Minibinder variants against phosphohistidine phosphatase SixA

The target was phosphohistidine phosphatase SixA from Nitrospirota.

Target sequence: MNCLLLRHGIAVSSEEWNGSERERPLTNEGITKTGQVAAGLKRIGMKPTHILCSPLIRTQQTAEITKETLQIKATIQLCPELVYDQSPILLFSILQGLPQDAVVMCVGHEPHLGQTAALMIFGKNSSGLAVKKAGACHISFEGNVGIGRGQLEWWMAPAQLRALH

Starting binder sequence: MTKEEFFELEEELFRQLLIVRNNPNNLKLREKLIRIAKEVAKESGLEEFEQVVEKAERMYEEVKARQ

A model of the two together, with the target as the first chain:
Amino acid sequence: MNCLLLRHGIAVSSEEWNGSERERPLTNEGITKTGQVAAGLKRIGMKPTHILCSPLIRTQQTAEITKETLQIKATIQLCPELVYDQSPILLFSILQGLPQDAVVMCVGHEPHLGQTAALMIFGKNSSGLAVKKAGACHISFEGNVGIGRGQLEWWMAPAQLRALH
Amino acid sequence: MTKEEFFELEEELFRQLLIVRNNPNNLKLREKLIRIAKEVAKESGLEEFEQVVEKAERMYEEVKARQ
Repeated sequence: MNCLLLRHGIAVSSEEWNGSERERPLTNEGITKTGQVAAGLKRIGMKPTHILCSPLIRTQQTAEITKETLQIKATIQLCPELVYDQSPILLFSILQGLPQDAVVMCVGHEPHLGQTAALMIFGKNSSGLAVKKAGACHISFEGNVGIGRGQLEWWMAPAQLRALH
Repeated sequence: MTKEEFFELEEELFRQLLIVRNNPNNLKLREKLIRIAKEVAKESGLEEFEQVVEKAERMYEEVKARQ
């Protein structure tokens, strides 16, 4: 299995947003830069077969932009297990239900994505991993997903991914 | 417990989490999930598995209260 962990793009600041946290959207800059990140992901040959997305609006917007840019045929599957306050363990159960040859794009938040990556690679949490907004990493598994069984293939900041488009 | 035995137990937990997700109102399945989650949490020592136990127990009580 291959997991592409992608953090949502730049959102309206929580101090300026008057609506619910669930509905807090990407900024116009966030939309533009997420499109450039997605073009970078396309340039390096990422071809997701599955899309898991936190149900928050900013993660759905990020997934939609990326799906369109990469021309991914898979539907966006809403995944509450990707919300920022969920145990990363719950995501492993979802991933185990997918084909072993899947390329799964997971669109989520910090601190959840960093914690998930640390569990995948090191078998324990670490404060040393954090995904920047519209940043991504690629972790591969020789079989089923498992704690400490992932290989880090790459980890890129959004500026690095945009430089590739 | 061997590393292979723990891995099998961990995979069993992942299966039970998915089964309960697909059968959210089945209290017997939730009881099984809680038992397996507690065993994995004890053997692993990871706080993330303790969080799974706490959520599983909370969800059990919420479903029980609706029946």

All structures and binding outcomes here were computational predictions, and none was measured.

The first design changed the starting binder by L17I in helix 1, where the leucine had rested against target L90 and S93. Compared with the start, it showed a predicted loss of affinity. The isoleucine reached the same residues, and binder F14 gained a backbone hydrogen bond to target S93, but binder R21 lost contact with target I94. Branching close to the backbone may have disturbed the local fit. The starting binder remained the working design, the best so far and the base for the next mutation.

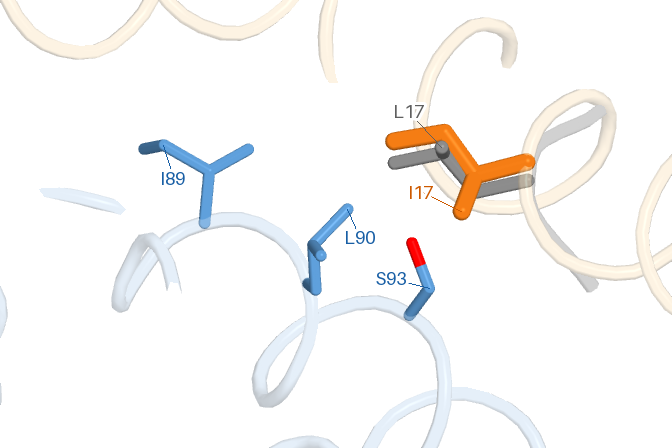
L17I is shown with the old side chain in gray, the new one in orange, and target I89, L90 and S93 in blue. Dashes in these pictures mark polar contacts in a single prediction; the text counts only contacts that most of the models share.

F14V replaced a helix 1 ring that lay among target F92, S93, Q96 and I147. The result was far poorer predicted binding, and the binder could not be placed reliably on the target. Valine was probably too short to fill the space the ring had occupied.

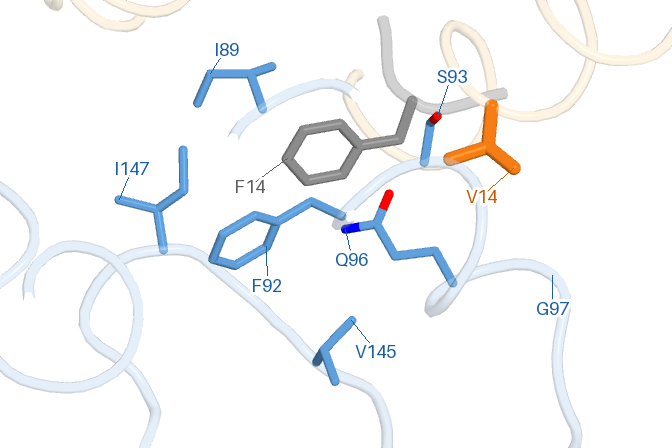
F14V is shown with nearby target residues, including F92, S93, Q96 and I147.

R21T removed a helix 1 arginine that formed a salt bridge with target E81 and leaned on I94. It left a weaker binder in the prediction, with no well-defined bound arrangement. Threonine has neither the reach nor the charge of arginine, which likely cost it the pairing with E81.

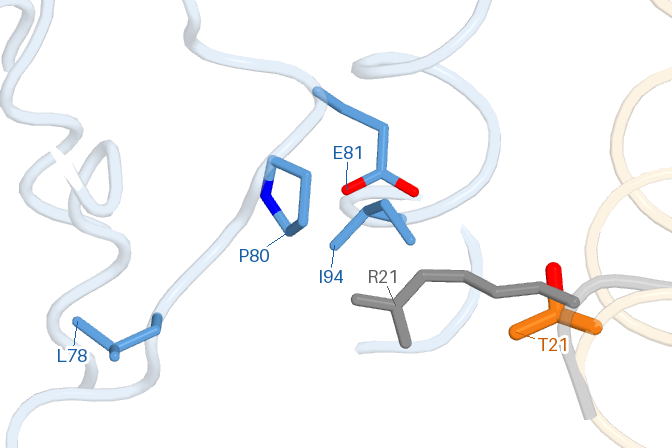
R21T appears beside target L78, P80, E81 and I94.

F49K changed a helix 3 residue that sat against target I89 and I147. Relative to the working design, the binder carrying it showed a large predicted loss of affinity. Its position on the target was uncertain, plausibly because a charged amine is costly to bury against isoleucines.

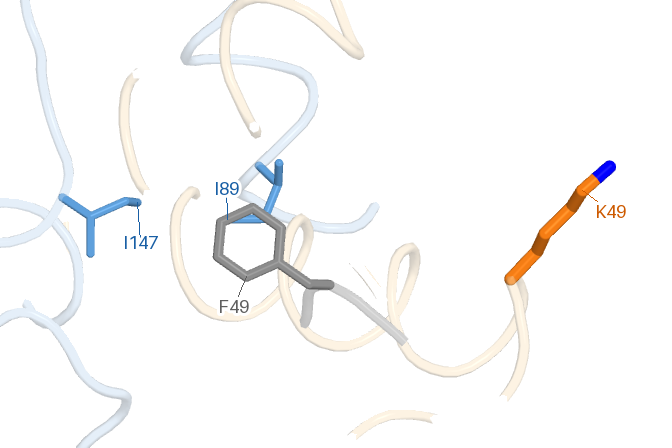
F49K is laid onto the earlier design's pose, next to target I89 and I147.

F14H returned to the phenylalanine that touched target F92, S93, Q96 and I147. The upshot was greatly improved predicted binding, and this became the working design. The histidine gave up I147 but kept the other contacts and hydrogen-bonded to both the side chain and the backbone of S93. Elsewhere, binder E4 gained a salt bridge with target R149, while binder F6 and F7 met target I147 and N144, respectively. A flat ring with polar nitrogens seemed to suit this partly polar patch better than a purely hydrophobic one.

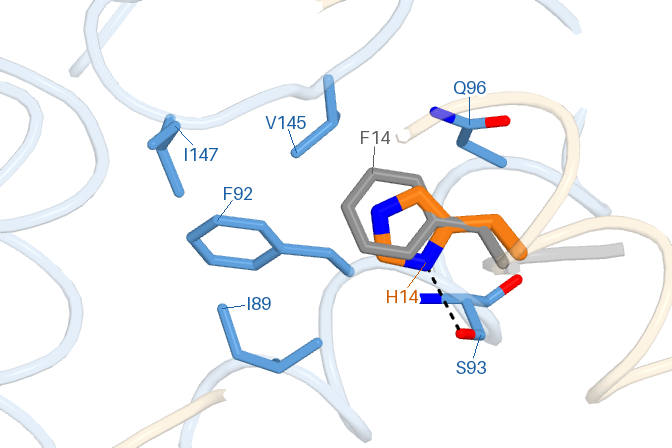
F14H is drawn among target residues that include F92, S93, Q96 and I147.

L18Y enlarged a helix 1 residue that lay against target S93. The mutation was predicted to leave a much weaker binder, and no dependable model of the complex emerged. There may have been too little room for a rigid aromatic ring.

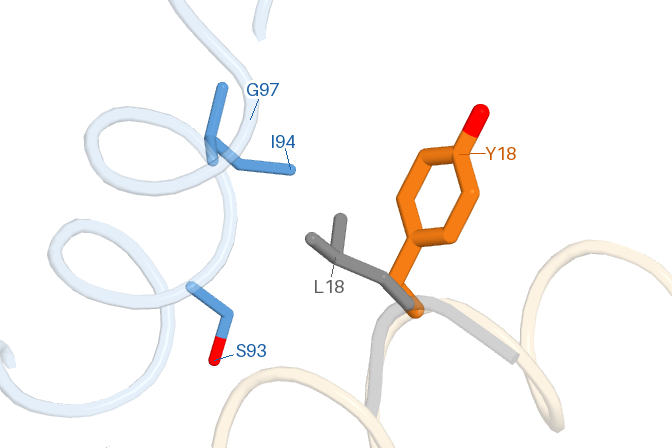
L18Y is shown near target S93, I94 and G97.

L18P put proline in place of the same leucine beside target S93. Against the working design, it showed a large drop in computed affinity. The proline made no lasting contact with the target, and binder R21 and K55 came away from target I94 and L90, respectively. Proline lacks the backbone NH that a helix relies on, so it probably distorted helix 1.

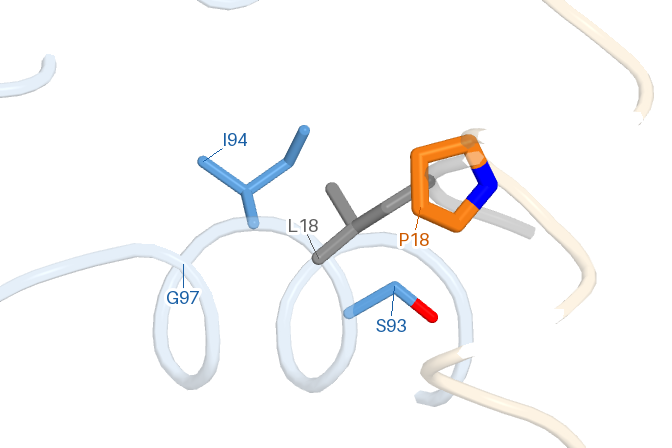
L18P appears with target S93, I94 and G97.

L18T offered target S93 a smaller, polar neighbor in place of that leucine. On balance, predicted binding was about the same, and L18 was retained. The threonine only grazed S93. Binder E11 gained a hydrogen bond to target Q96 and packing against N144, while the salt bridges from binder E4 to target R149 and binder R21 to target E81 disappeared. These shifts may have offset each other, and position 18 apparently tolerated a smaller residue provided the helix could still form.

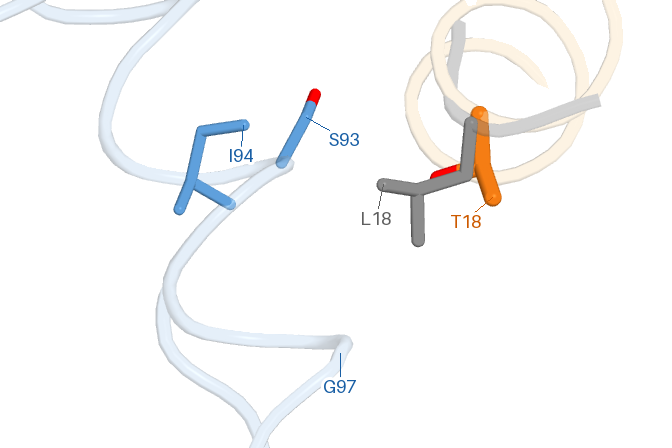
L18T is drawn alongside target S93, I94 and G97.

L46F altered a binder loop residue that touched target K124. It left a far weaker binder by prediction. The phenylalanine lay against target I147 instead, and the contacts of binder E4, F6 and F7 with target R149, I147 and N144 were lost, although binder E11 picked up R149 and packed against N144. The larger ring may have competed with F6 for I147 and shifted the start of helix 1.

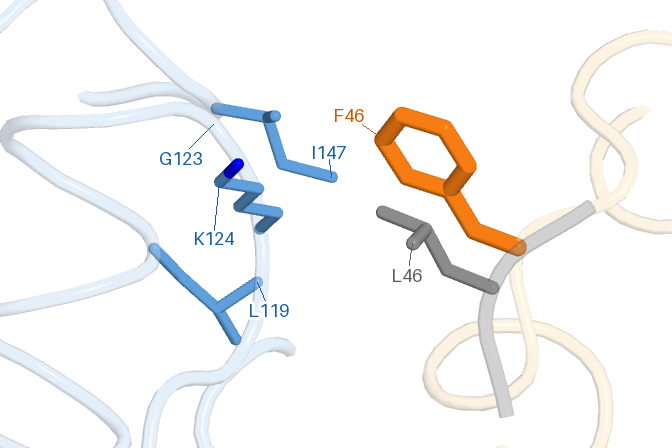
L46F is shown with target L119, G123, K124 and I147.

E10R reversed the charge of a helix 1 glutamate that lay along target G146 and I147 and hydrogen-bonded to the I147 backbone. Compared with the working design, this binder showed a steep fall in predicted affinity and had no clear placement. A carboxylate can accept a hydrogen bond from a backbone NH, which arginine's side chain cannot, and repulsion from target R149 may have added to the cost.

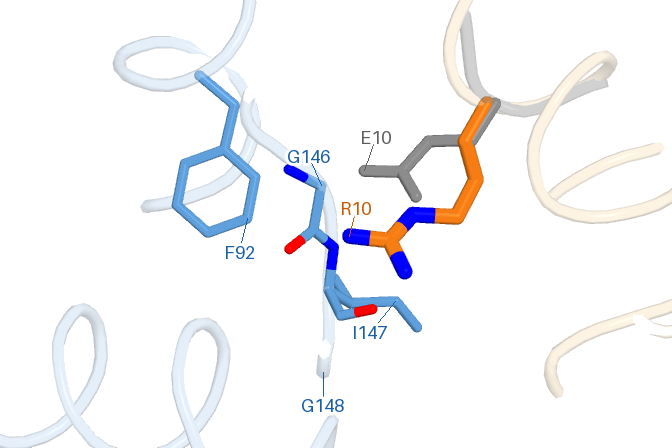
E10R is laid onto the earlier design's pose, near target F92, G146, I147 and G148.

E48L replaced a helix 3 glutamate that touched target I89 and L119, hydrogen-bonded to N125 and made a backbone hydrogen bond with S87. The result was much poorer modelled binding. Of those partners the leucine kept only L119. Binder R21 and K55 also lost target I94 and L90, though binder F7 gained target V145. Added hydrophobicity apparently could not replace the polar contacts that helped position helix 3.

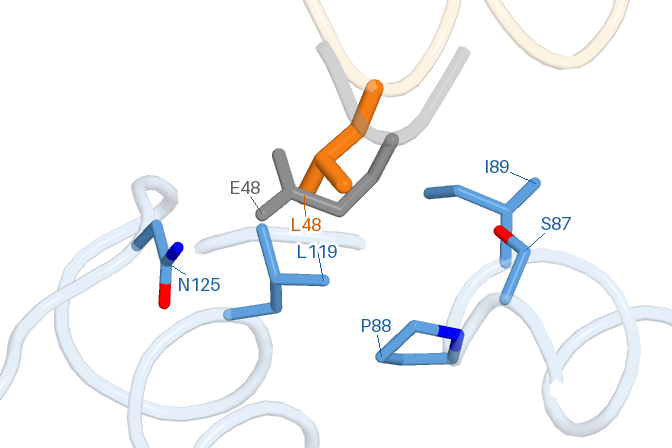
E48L appears among target S87, P88, I89, L119 and N125.

E11Q swapped acid for amide at a helix 1 position that hydrogen-bonded to target N144. It gave a stronger binder in the prediction and joined F14H in the working design. The glutamine kept that bond, packed against N144, and added hydrogen bonds to target Q96 and the V145 backbone. Binder R15 also made a backbone hydrogen bond with Q96. An amide can donate hydrogen bonds as well as accept them, which likely matched this polar stretch better.

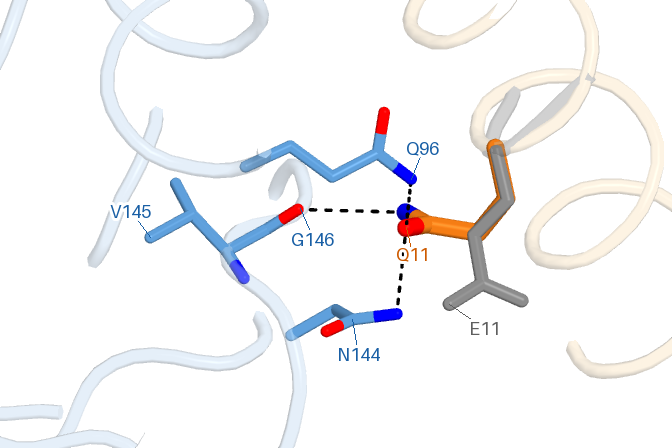
E11Q is shown beside target Q96, N144, V145 and G146.

H14R exchanged the histidine that touched target F92, S93 and Q96 and hydrogen-bonded to S93. Set against the working design, it showed a large predicted loss of affinity, and no trustworthy bound structure was found. Arginine can also donate hydrogen bonds, so the site probably depended on a compact ring as well as on polarity.

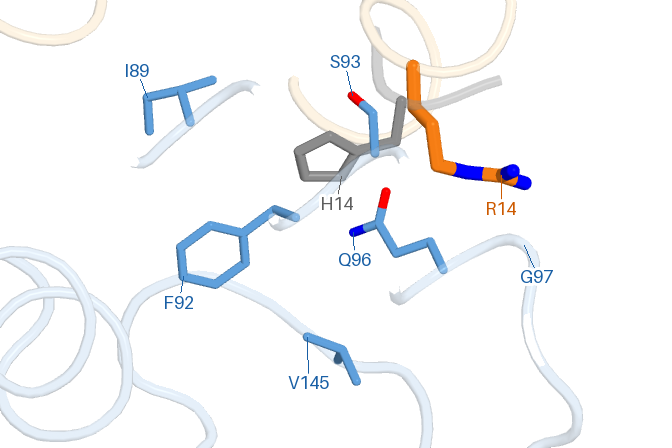
H14R is drawn with surrounding target residues, including F92, S93 and Q96.

F49D put an acid where the phenylalanine met target I89 and I147. The outcome was far poorer computed binding, with the binder's placement unresolved. Together with F49K, this suggested that the patch needed hydrophobic cover and tolerated neither charge.

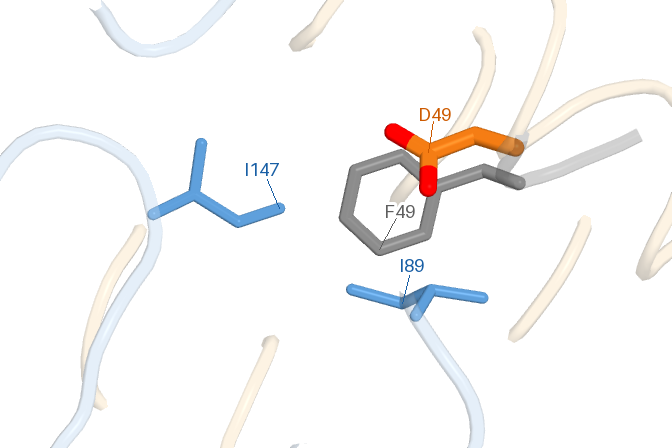
F49D appears next to target I89 and I147.

L17Y introduced an aromatic ring where leucine touched target L90 and S93. It was predicted to make a stronger binder and was carried into the working design. The tyrosine kept both contacts and extended to target E81, packing against it and forming a hydrogen bond. Binder H14 regained its bond to the S93 backbone, which had lapsed in the previous working design, while binder Q11 and R15 lost theirs to target Q96. The gain probably came from a reach and a hydroxyl that leucine and isoleucine both lack.

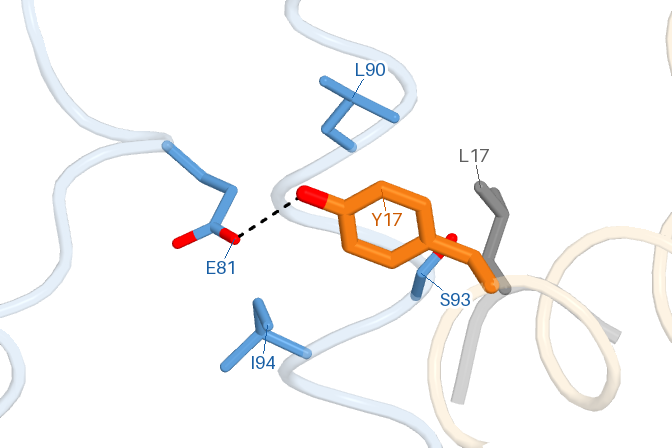
L17Y is shown with target E81, L90, S93 and I94.

N26D changed a binder loop residue that had no persistent contact with the target. In comparison with the working design, it showed essentially no change in predicted affinity and was not kept. The aspartate also stayed clear of the target, which likely explained the result, although binder Q11 recovered its hydrogen bond to target Q96.

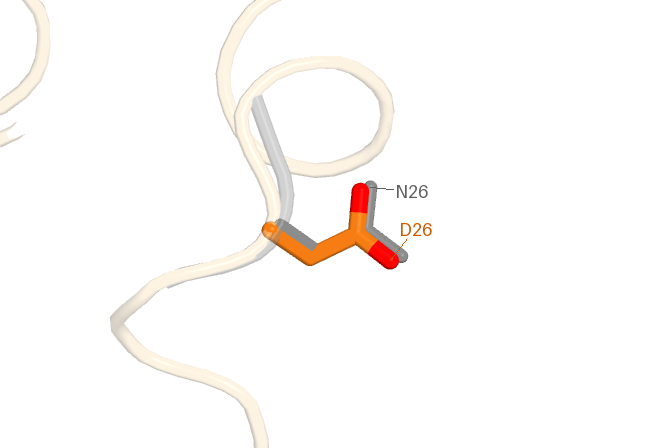
N26D is shown with no target residue close enough to be drawn.

The best design overall was E11Q+F14H+L17Y. It was predicted to bind far better than the start, and its interface was modelled with confidence.

Final binder sequence: MTKEEFFELEQELHRQYLIVRNNPNNLKLREKLIRIAKEVAKESGLEEFEQVVEKAERMYEEVKARQ

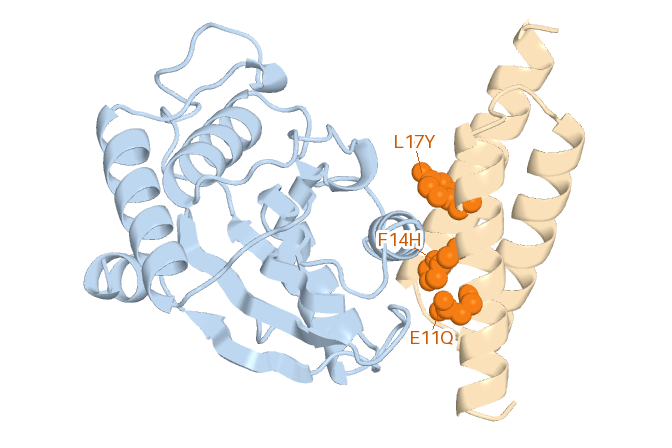
The whole final complex is shown with the target in pale blue, the binder in pale orange, and the side chains of E11Q+F14H+L17Y as orange spheres.

Against this target, the predictions favored a helix 1 that combined close packing with well-placed hydrogen bonds. On the binder, that meant a compact polar ring at position 14 for target S93 and its neighbors, an amide at 11 for target N144 and V145, and a tyrosine at 17 that could cover target L90 and reach E81. They also favored keeping glutamate at 10 for the target's I147 backbone and a long, positive side chain at 21 for target E81 and I94. On helix 3, they preferred a hydrophobic ring at 49 against target I89 and I147, and glutamate at 48 for hydrogen bonds with target S87 and N125.

The predictions disfavored either charge at binder position 49, charge reversal at 10, leucine at 48, and a short aliphatic or long charged residue at 14. They also ran against isoleucine at 17, threonine at 21, larger aromatic residues at 18 or 46, and proline within helix 1 at 18. Extra size or polarity was favored where it preserved most of the existing packing and found a hydrogen-bonding partner on the target.